Interviewer: The target is a DUF4864 domain-containing protein from Nitrobacteraceae: MIPCWPRFRSIVTAAGLLLISAMRPASALDMPSPFVQEVLIKSILVSLNDAVAANNFTVFHAKISKPFRDQFPPDKLKTIFKDLVDKHAVFDAVVAKPIVLDEDAKVDDKGVLRLKGHFDTTPKQVKYQLGFIPSDGAWKLSGISIDIE

The starting binder is a nanobody: QVQLQESGGGLVQAGDSLRLSCAASGRTFSRYTIGWFRQAPGKEREFVAGIISNVGYTHYADFVKGRFTISRDNVKNTVYLQMNSLKPEDTAVYYCAAVRGASWDYGPEVFDYWGQGTQVTVSS

Folding the sequences together gives this model.
């Protein structure tokens, strides 16, 4: 005997979506627009460029999110980026170049905004991977990987 | 463009030591950040230790608590993980991974190149 199937399941989706949105953690931020993503990427890279040029990472350090700021004090940042400092790397030309995405922007299941791409600057390409977490109502740097070819 | 080969895994007893090796071919490690990761059955792959090869900066996961040491030999193009005071909870497949450039981000998604893994089993 085949019972009549309940036809009721199609109605809940709109209400469910609203309820799910209302239950997001208070510290979570929505995916930033492509314009805001560009600002985040270029401002971090320019700040790192300036820190390398001055061999002084205090200003760059202040852009790091609170949970990671103590893990990466300015002296540790000097060590991490020592190769860039020693080679006198200059990569602020990224401000004049379009971003080339290597992956679509995403916020992962741990709430980390992941931005991965490159700039076709000359003479060397700049490849970046950046992680941001919500901190004090804004996306703040939680991780960086950089390669200047 | 870089190929990675782990070795040195095996079955040991709690309290024993093992040294894992990660040999690279194709290109030298000197332009790379190298990470060791591990994955136990049913768990996510997790960071163990990392080294920025050209500057020698090292970083360790909190659970290491001084028991493991990462090191490099740029002449042999090899990175090592010395694992001391092994515990049954250290049982996992250990992976070597690499990304070109400097990184303090040790999320697995950051790394472009991965070895096949080597099994470490620590019995009580």
């Amino acid at each position: 005997m085949i019972p009549c199937w309940p036809r009721f399941r199609s109605i809940v989706t709109a209400a469910g979506l609203l309820l799910i949105s209302a239950m997001r953690p208070a510290s979570a931020l929505d995916m930033p627009s492509p314009f805001v993503q560009e600002v985040l990427i270029k401002s971090i890279l320019v700040s790192l460029n300036d820190a390398v040029a001055a061999n002084n990472f205090t200003v760059f350090h202040a852009k790091i999110s609170k949970p990671f700021r103590d893990q990466f004090p300015p002296d540790k940042l000097k060590t991490i980026f020592k190769d860039l400092v020693d080679k006198h790397a200059v990569f602020d030309a990224v401000v004049a170049k379009p971003i080339v995405l290597d992956e679509d922007a995403k916020v992962d299941d741990k709430g980390v905004l992941r931005l991965k791409g490159h700039f076709d600057t000359t003479p060397k390409q700049v490849k970046y991977q950046l992680g941001f977490i919500p901190s004090d109502g804004a996306w703040k740097l939680s991780g960086i990987s950089i390669d200047i070819e | 463009q870089v190929q990675l080969q782990e070795s040195g895994g095996g079955l040991v007893q709690a309290g024993d030591s093992l040294r894992l090796s990660c040999a690279a071919s194709g290109r030298t490690f000197s332009r790379y950040t190298i990470g060791w990761f591990r994955q136990a059955p049913g768990k996510e792959r997790e960071f163990v230790a990392g080294i920025i090869s050209n500057v020698g900066y090292t970083h360790y996961a909190d659970f290491v608590k001084g028991r493991f040491t990462i090191s490099r030999d740029n002449v042999k193009n090899t990175v090592y993980l010395q694992m001391n005071s092994l515990k049954p909870e250290d049982t996992a497949v250990y992976y070597c991974a690499a990304v070109r450039g400097a990184s303090w981000d040790y999320g697995p998604e950051v790394f472009d190149y991965w070895g096949q893994g080597t099994q470490v089993t620590v019995s009580s």

Where do they meet?

Designer: With each chain numbered sequentially, not by an antibody scheme, the binder's CDR2 loop lies against a target helix around I80 and D83. Its CDR3 loop follows the target strand from G143 to D147 and reaches the target's R114 and Q129. All structures and binding outcomes here come from prediction, and none from measurement.

Interviewer: The first step combines D105E and E109R in the binder. Both original residues form salt bridges with target R114. Does this strengthen or weaken the complex?

Designer: It is predicted to weaken it. E105 keeps its bridge, while R109 loses its own and sits near target K106. Charge repulsion is a plausible cause, though the substitutions are not separated.

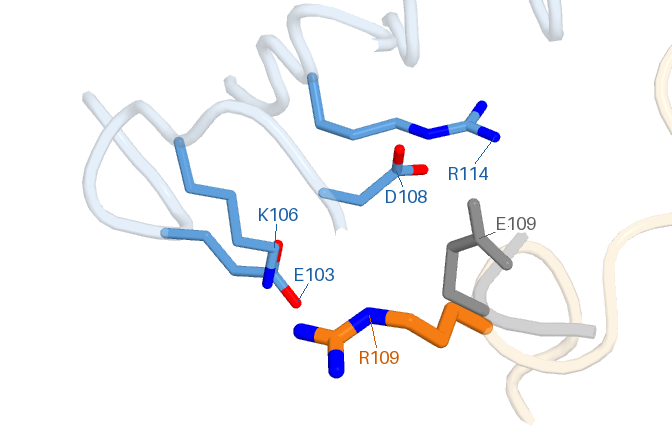
E109R near target K106, D108 and R114, with the old side chain gray, the new one orange and target residues blue. These views use one predicted model apiece and draw its polar contacts as dashes; the text follows the consensus of the predictions, so the two can differ.

Interviewer: Back on the starting binder, Y57 rests on target K76, T79 and I80, and S103 hydrogen-bonds to target I144's backbone. Do Y57R and S103A reduce affinity?

Designer: Yes, predicted affinity falls sharply. No reliable binding arrangement emerges, so there are no new contacts to interpret, and neither substitution can be singled out.

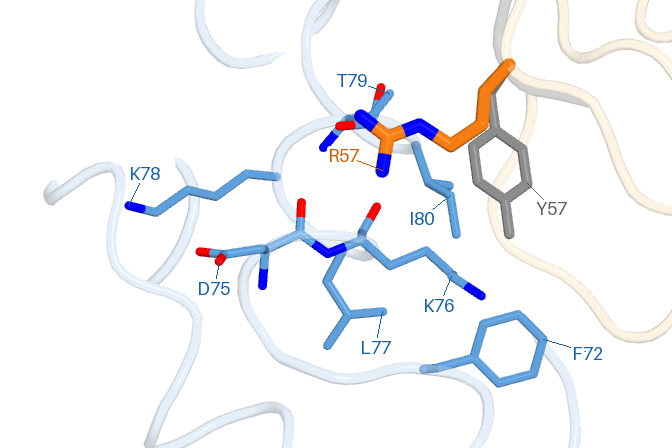
Y57R laid onto the earlier pose, beside target K76, T79 and I80.

Interviewer: Could D105N, at the aspartate that pairs with target R114 and touches G143, weaken the interaction?

Designer: Yes, a large loss is expected. Asparagine still touches target G143 but forms no salt bridge. Since the two side chains are almost the same size, the negative charge probably matters.

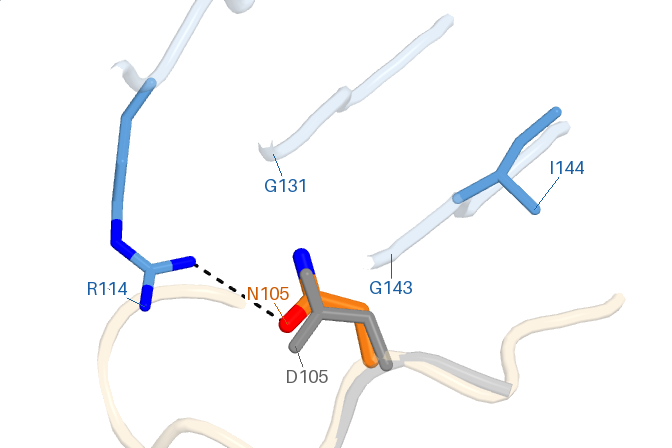
D105N beside target R114 and G143.

Interviewer: Binder V110 lies against target Q129 and hydrogen-bonds to it through its backbone. Does V110E strengthen or weaken the complex?

Designer: It greatly weakens the modelled complex, leaving the binder's placement uncertain. A longer, charged side chain may fit poorly here, but no contacts confirm that.

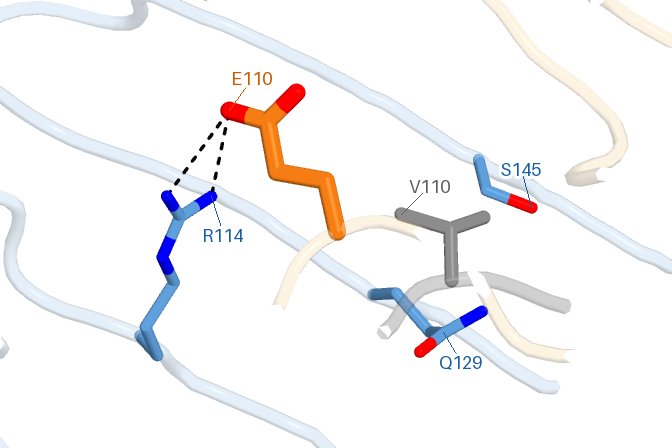
V110E with target R114, Q129 and S145.

Interviewer: Binder W104 nestles among hydrophobic target residues, including F72, L77, F81 and I144. Does W104Y reduce affinity?

Designer: Yes, by a wide margin in the prediction. Tyrosine keeps the backbone bond to target I144 and touches I80 and F81, but the binder shifts, and its I52 and A102 lose contacts. The tyrosine hydroxyl, bonded to target I80's backbone, may favor a position that suits the other contacts poorly.

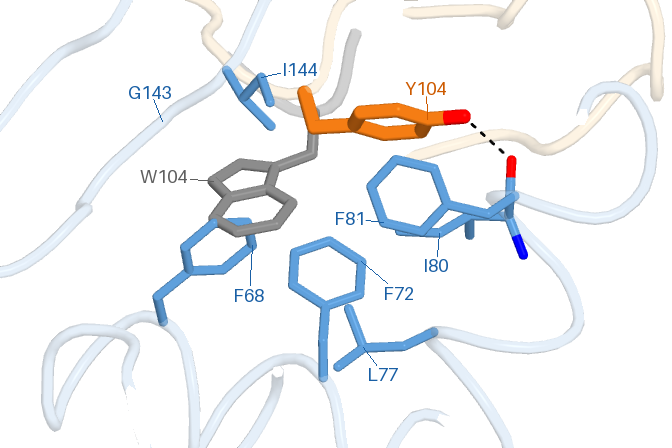
W104Y among target F72, I80, F81 and I144.

Interviewer: Binder I52 leans on target I80. Could I52D weaken the interaction?

Designer: Yes, it should weaken it considerably. Aspartate finds a salt bridge with target K76, but the binder moves and its N54 lets go of target D83. The new charge pair apparently cannot replace the hydrophobic fit.

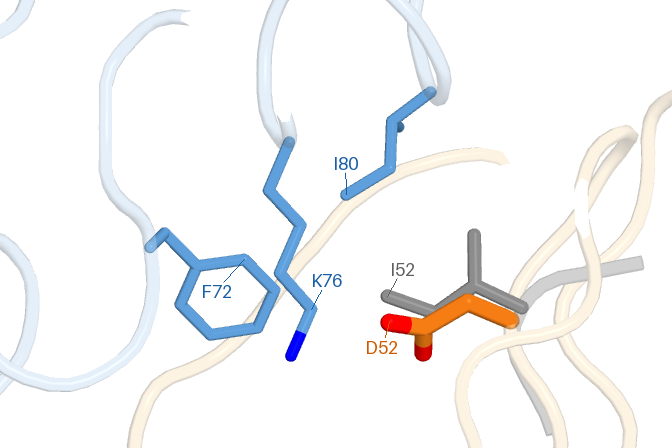
I52D near target K76 and I80, with the old binder laid onto the new pose.

Interviewer: D105H again replaces a salt-bridge partner of target R114. Is the complex stronger or weaker?

Designer: Much weaker, as computed. Histidine hydrogen-bonds to target R114 without forming a salt bridge, and binder S103 loses its bond to the strand. As with asparagine, polarity seems a poor substitute for negative charge.

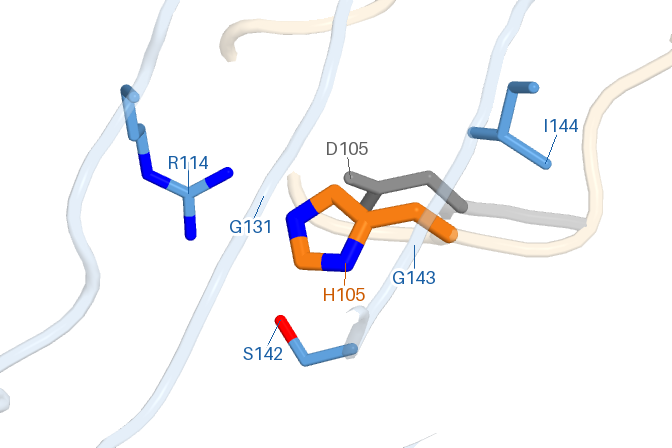
D105H beside target R114, G143 and I144.

Interviewer: Does I52P, replacing the isoleucine against target I80, reduce affinity?

Designer: Yes, predicted affinity drops steeply. Proline makes no consistent target contact, and binder V55 comes away from target D83. Both replacements at 52 give up the I80 contact, suggesting that it helps seat CDR2.

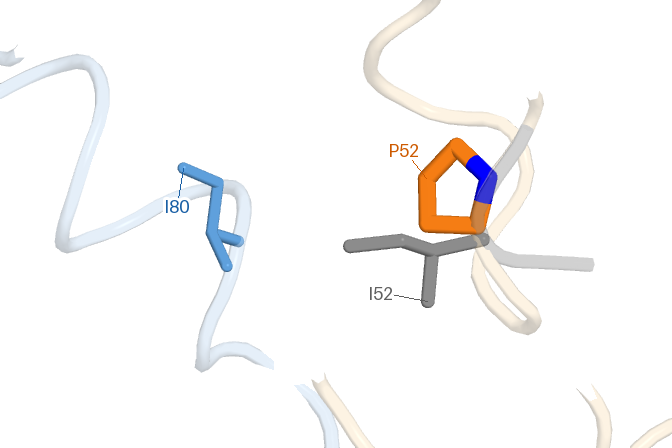
I52P beside target I80.

Interviewer: Binder G101 only grazes target I146 and D147, while V110 holds target Q129. Could G101Y with V110S weaken the interaction?

Designer: Yes, it is expected to be far weaker. Y101 reaches target L84 and I146, and S110 bonds to target R114, but binder N54 loses target D83. The new contacts may come at the expense of existing ones, though this step cannot divide the blame.

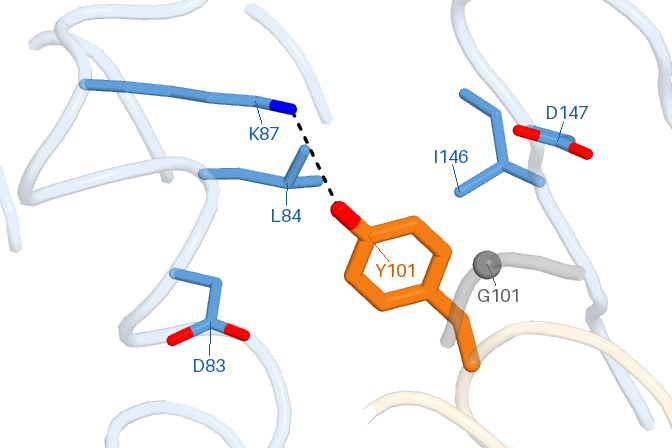
G101Y near target D83, L84 and I146.

Interviewer: W104L changes the tryptophan in the hydrophobic pocket, and D112T the aspartate bridging target K116 and K127. Together, do they strengthen or weaken the complex?

Designer: They weaken it severely in the prediction. The binder shifts, with L104 now against target P67, F68 and Q71 and its backbone bonded to S142 instead of I144. T112 bonds to target Q129. Altered strand pairing and lost salt bridges could both contribute.

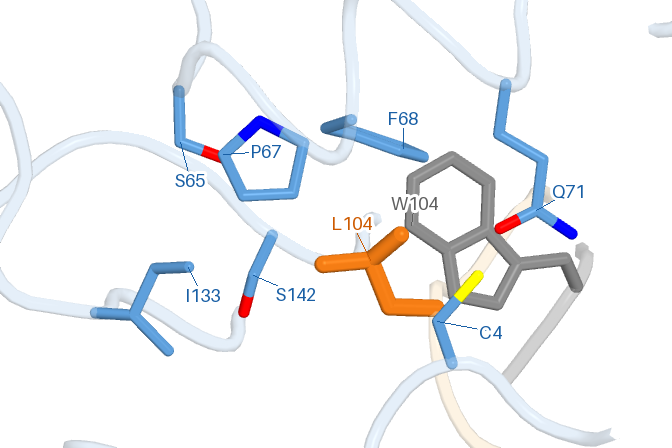
W104L near target P67, F68, Q71 and S142, with the old binder laid onto the new pose.

Interviewer: Binder R100 forms salt bridges with target D147 and E149. Does R100N lower affinity?

Designer: Yes, the computed loss is large. Asparagine hydrogen-bonds to target D147, but both bridges disappear. This acidic patch seems to favor a long, positive side chain.

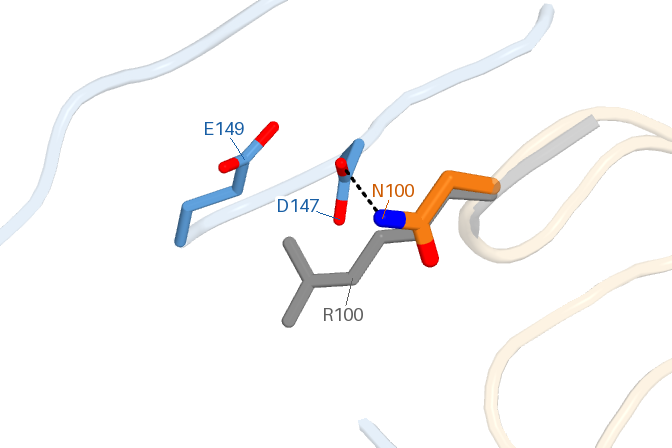
R100N facing target D147 and E149.

Interviewer: Binder V55 touches target K82 and D83, while V99 just brushes target Q129 and S145. Could V55E with V99Y weaken the interaction?

Designer: Yes, it should be much weaker. The binder shifts, E55 moves to target T79, and Y99 makes little contact. An acid near target D83 may be unwelcome, or the tyrosine's bulk may disturb CDR3.

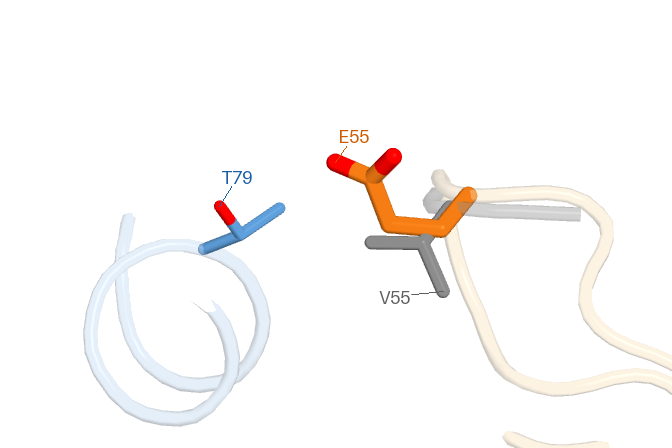
V55E beside target T79, with the old binder laid onto the new pose.

Interviewer: What about G101Y alone, at the glycine skimming target I146 and D147? Stronger or weaker?

Designer: Far weaker in the prediction, even without V110S. Y101 touches target L84 and I146 and hydrogen-bonds to target D83, which binder N54 again loses. The ring probably crowds CDR2's place on the helix.

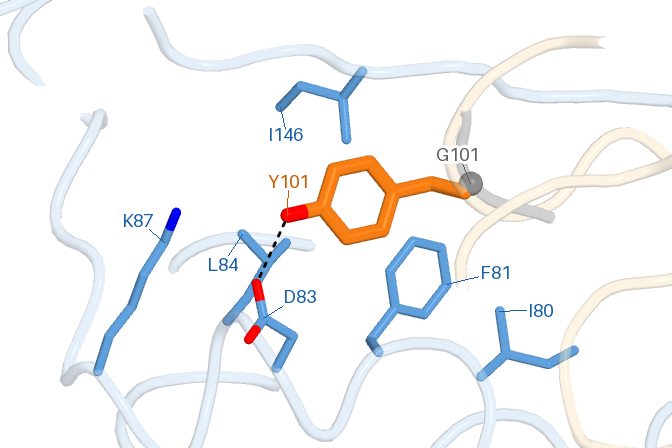
G101Y near target D83, L84 and I146, with the old binder laid onto the new pose.

Interviewer: Binder N54 hydrogen-bonds to target D83, and Y57 covers target K76, T79 and I80. Do N54K and Y57F reduce affinity?

Designer: No, they raise predicted affinity, and this replaces the starting binder as the best design so far. F57 keeps the same helix contacts, while K54 lies against target D83 without a salt bridge. Lysine may suit that acidic neighbor, and phenylalanine preserves the aromatic surface, but neither can take the credit alone.

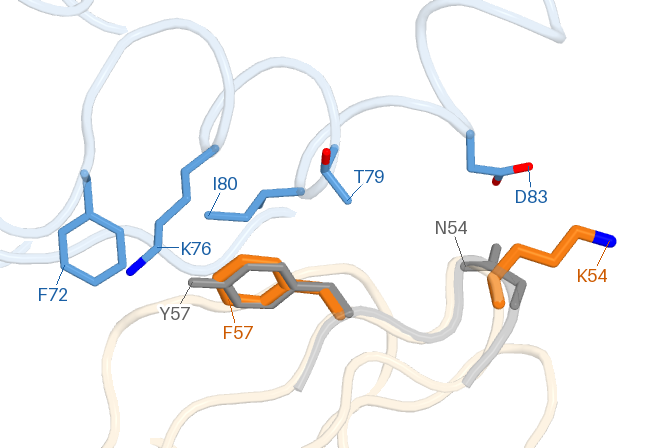
N54K and Y57F along target K76, T79, I80 and D83.

Interviewer: With both carried forward, could D105N and V110G, at the partners of target R114 and Q129, weaken the interaction?

Designer: Yes, a large loss is predicted. N105 hydrogen-bonds to target I144 and S145, G110 hardly reaches the target, and neither N105 nor binder E109 forms a salt bridge with R114. That fits the earlier D105N result, though glycine's share is unknown.

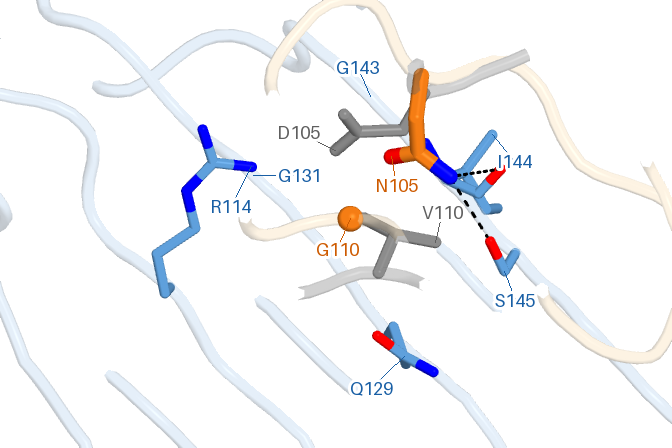
D105N and V110G near target R114, Q129, I144 and S145.

Interviewer: In the best design so far, W104 contacts target residues including F68, F72, I80, F81 and I144. Does W104A strengthen or weaken the complex?

Designer: It strengthens the modelled complex and is kept. Alanine retains the backbone bond to target I144 and touches F68 and I80. Binder H59 and Y106 now reach target F72, and binder A102 regains target F81. A small residue may let its neighbors close in, whereas the tyrosine and leucine variants shifted the binder. Those lacked the CDR2 substitutions, however, so the comparison is imperfect.

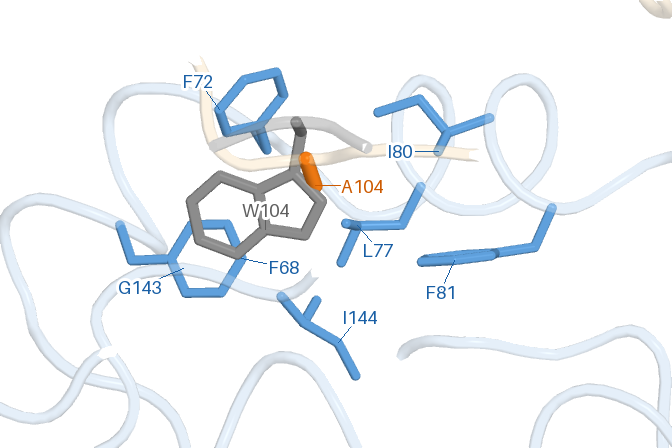
W104A among target F68, F72, I80 and I144.

Interviewer: Binder F57 now lies across target F72, K76, T79 and I80, and binder Y106 also touches F72. Do F57A and Y106N reduce affinity?

Designer: Yes, they are expected to. A57 touches only target T79, and N106 hydrogen-bonds to target Q71. Although binder K54 gains a salt bridge with target D83, removing both rings from around F72 probably costs more.

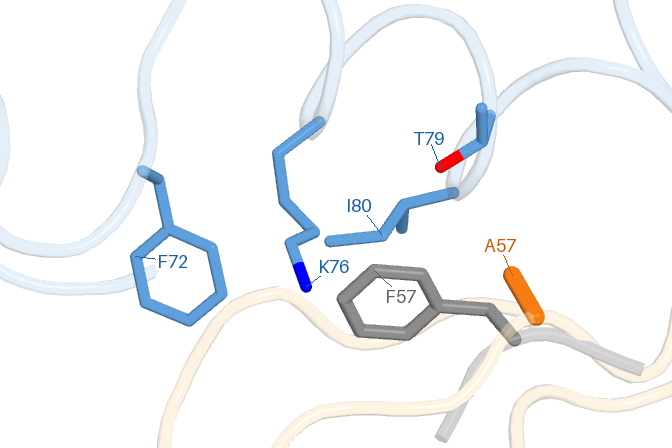
F57A beside target F72, K76, T79 and I80.

Interviewer: Which design comes out best overall?

Designer: The one carrying N54K, Y57F and W104A, which has a confidently modelled interface and is predicted to bind better than the start: QVQLQESGGGLVQAGDSLRLSCAASGRTFSRYTIGWFRQAPGKEREFVAGIISKVGFTHYADFVKGRFTISRDNVKNTVYLQMNSLKPEDTAVYYCAAVRGASADYGPEVFDYWGQGTQVTVSS

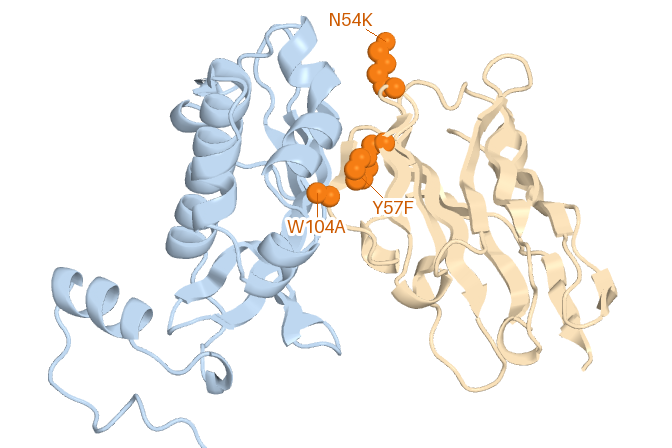
The final complex, target pale blue and binder pale orange, with N54K, Y57F and W104A as orange spheres.

Interviewer: What does this target want from a binder?

Designer: The predictions favor hydrophobic cover for the target's I80 and F72, supplied by binder I52, F57 and Y106, with K54 and V55 beside target D83. Along the target strand, they favor backbone pairing through binder A102 and A104, with glycine rather than tyrosine at 101. Alanine beats tryptophan at 104, at least alongside K54 and F57.

They also favor matched charges: binder R100 against target D147 and E149, binder acids at 105 and 109 against target R114, and probably binder D112 against target K116 and K127. They argue against neutralizing binder positions 100 or 105, replacing I52 with aspartate or proline, putting glutamate at 110, or gaining a local contact at the cost of unseating the rest of the binder.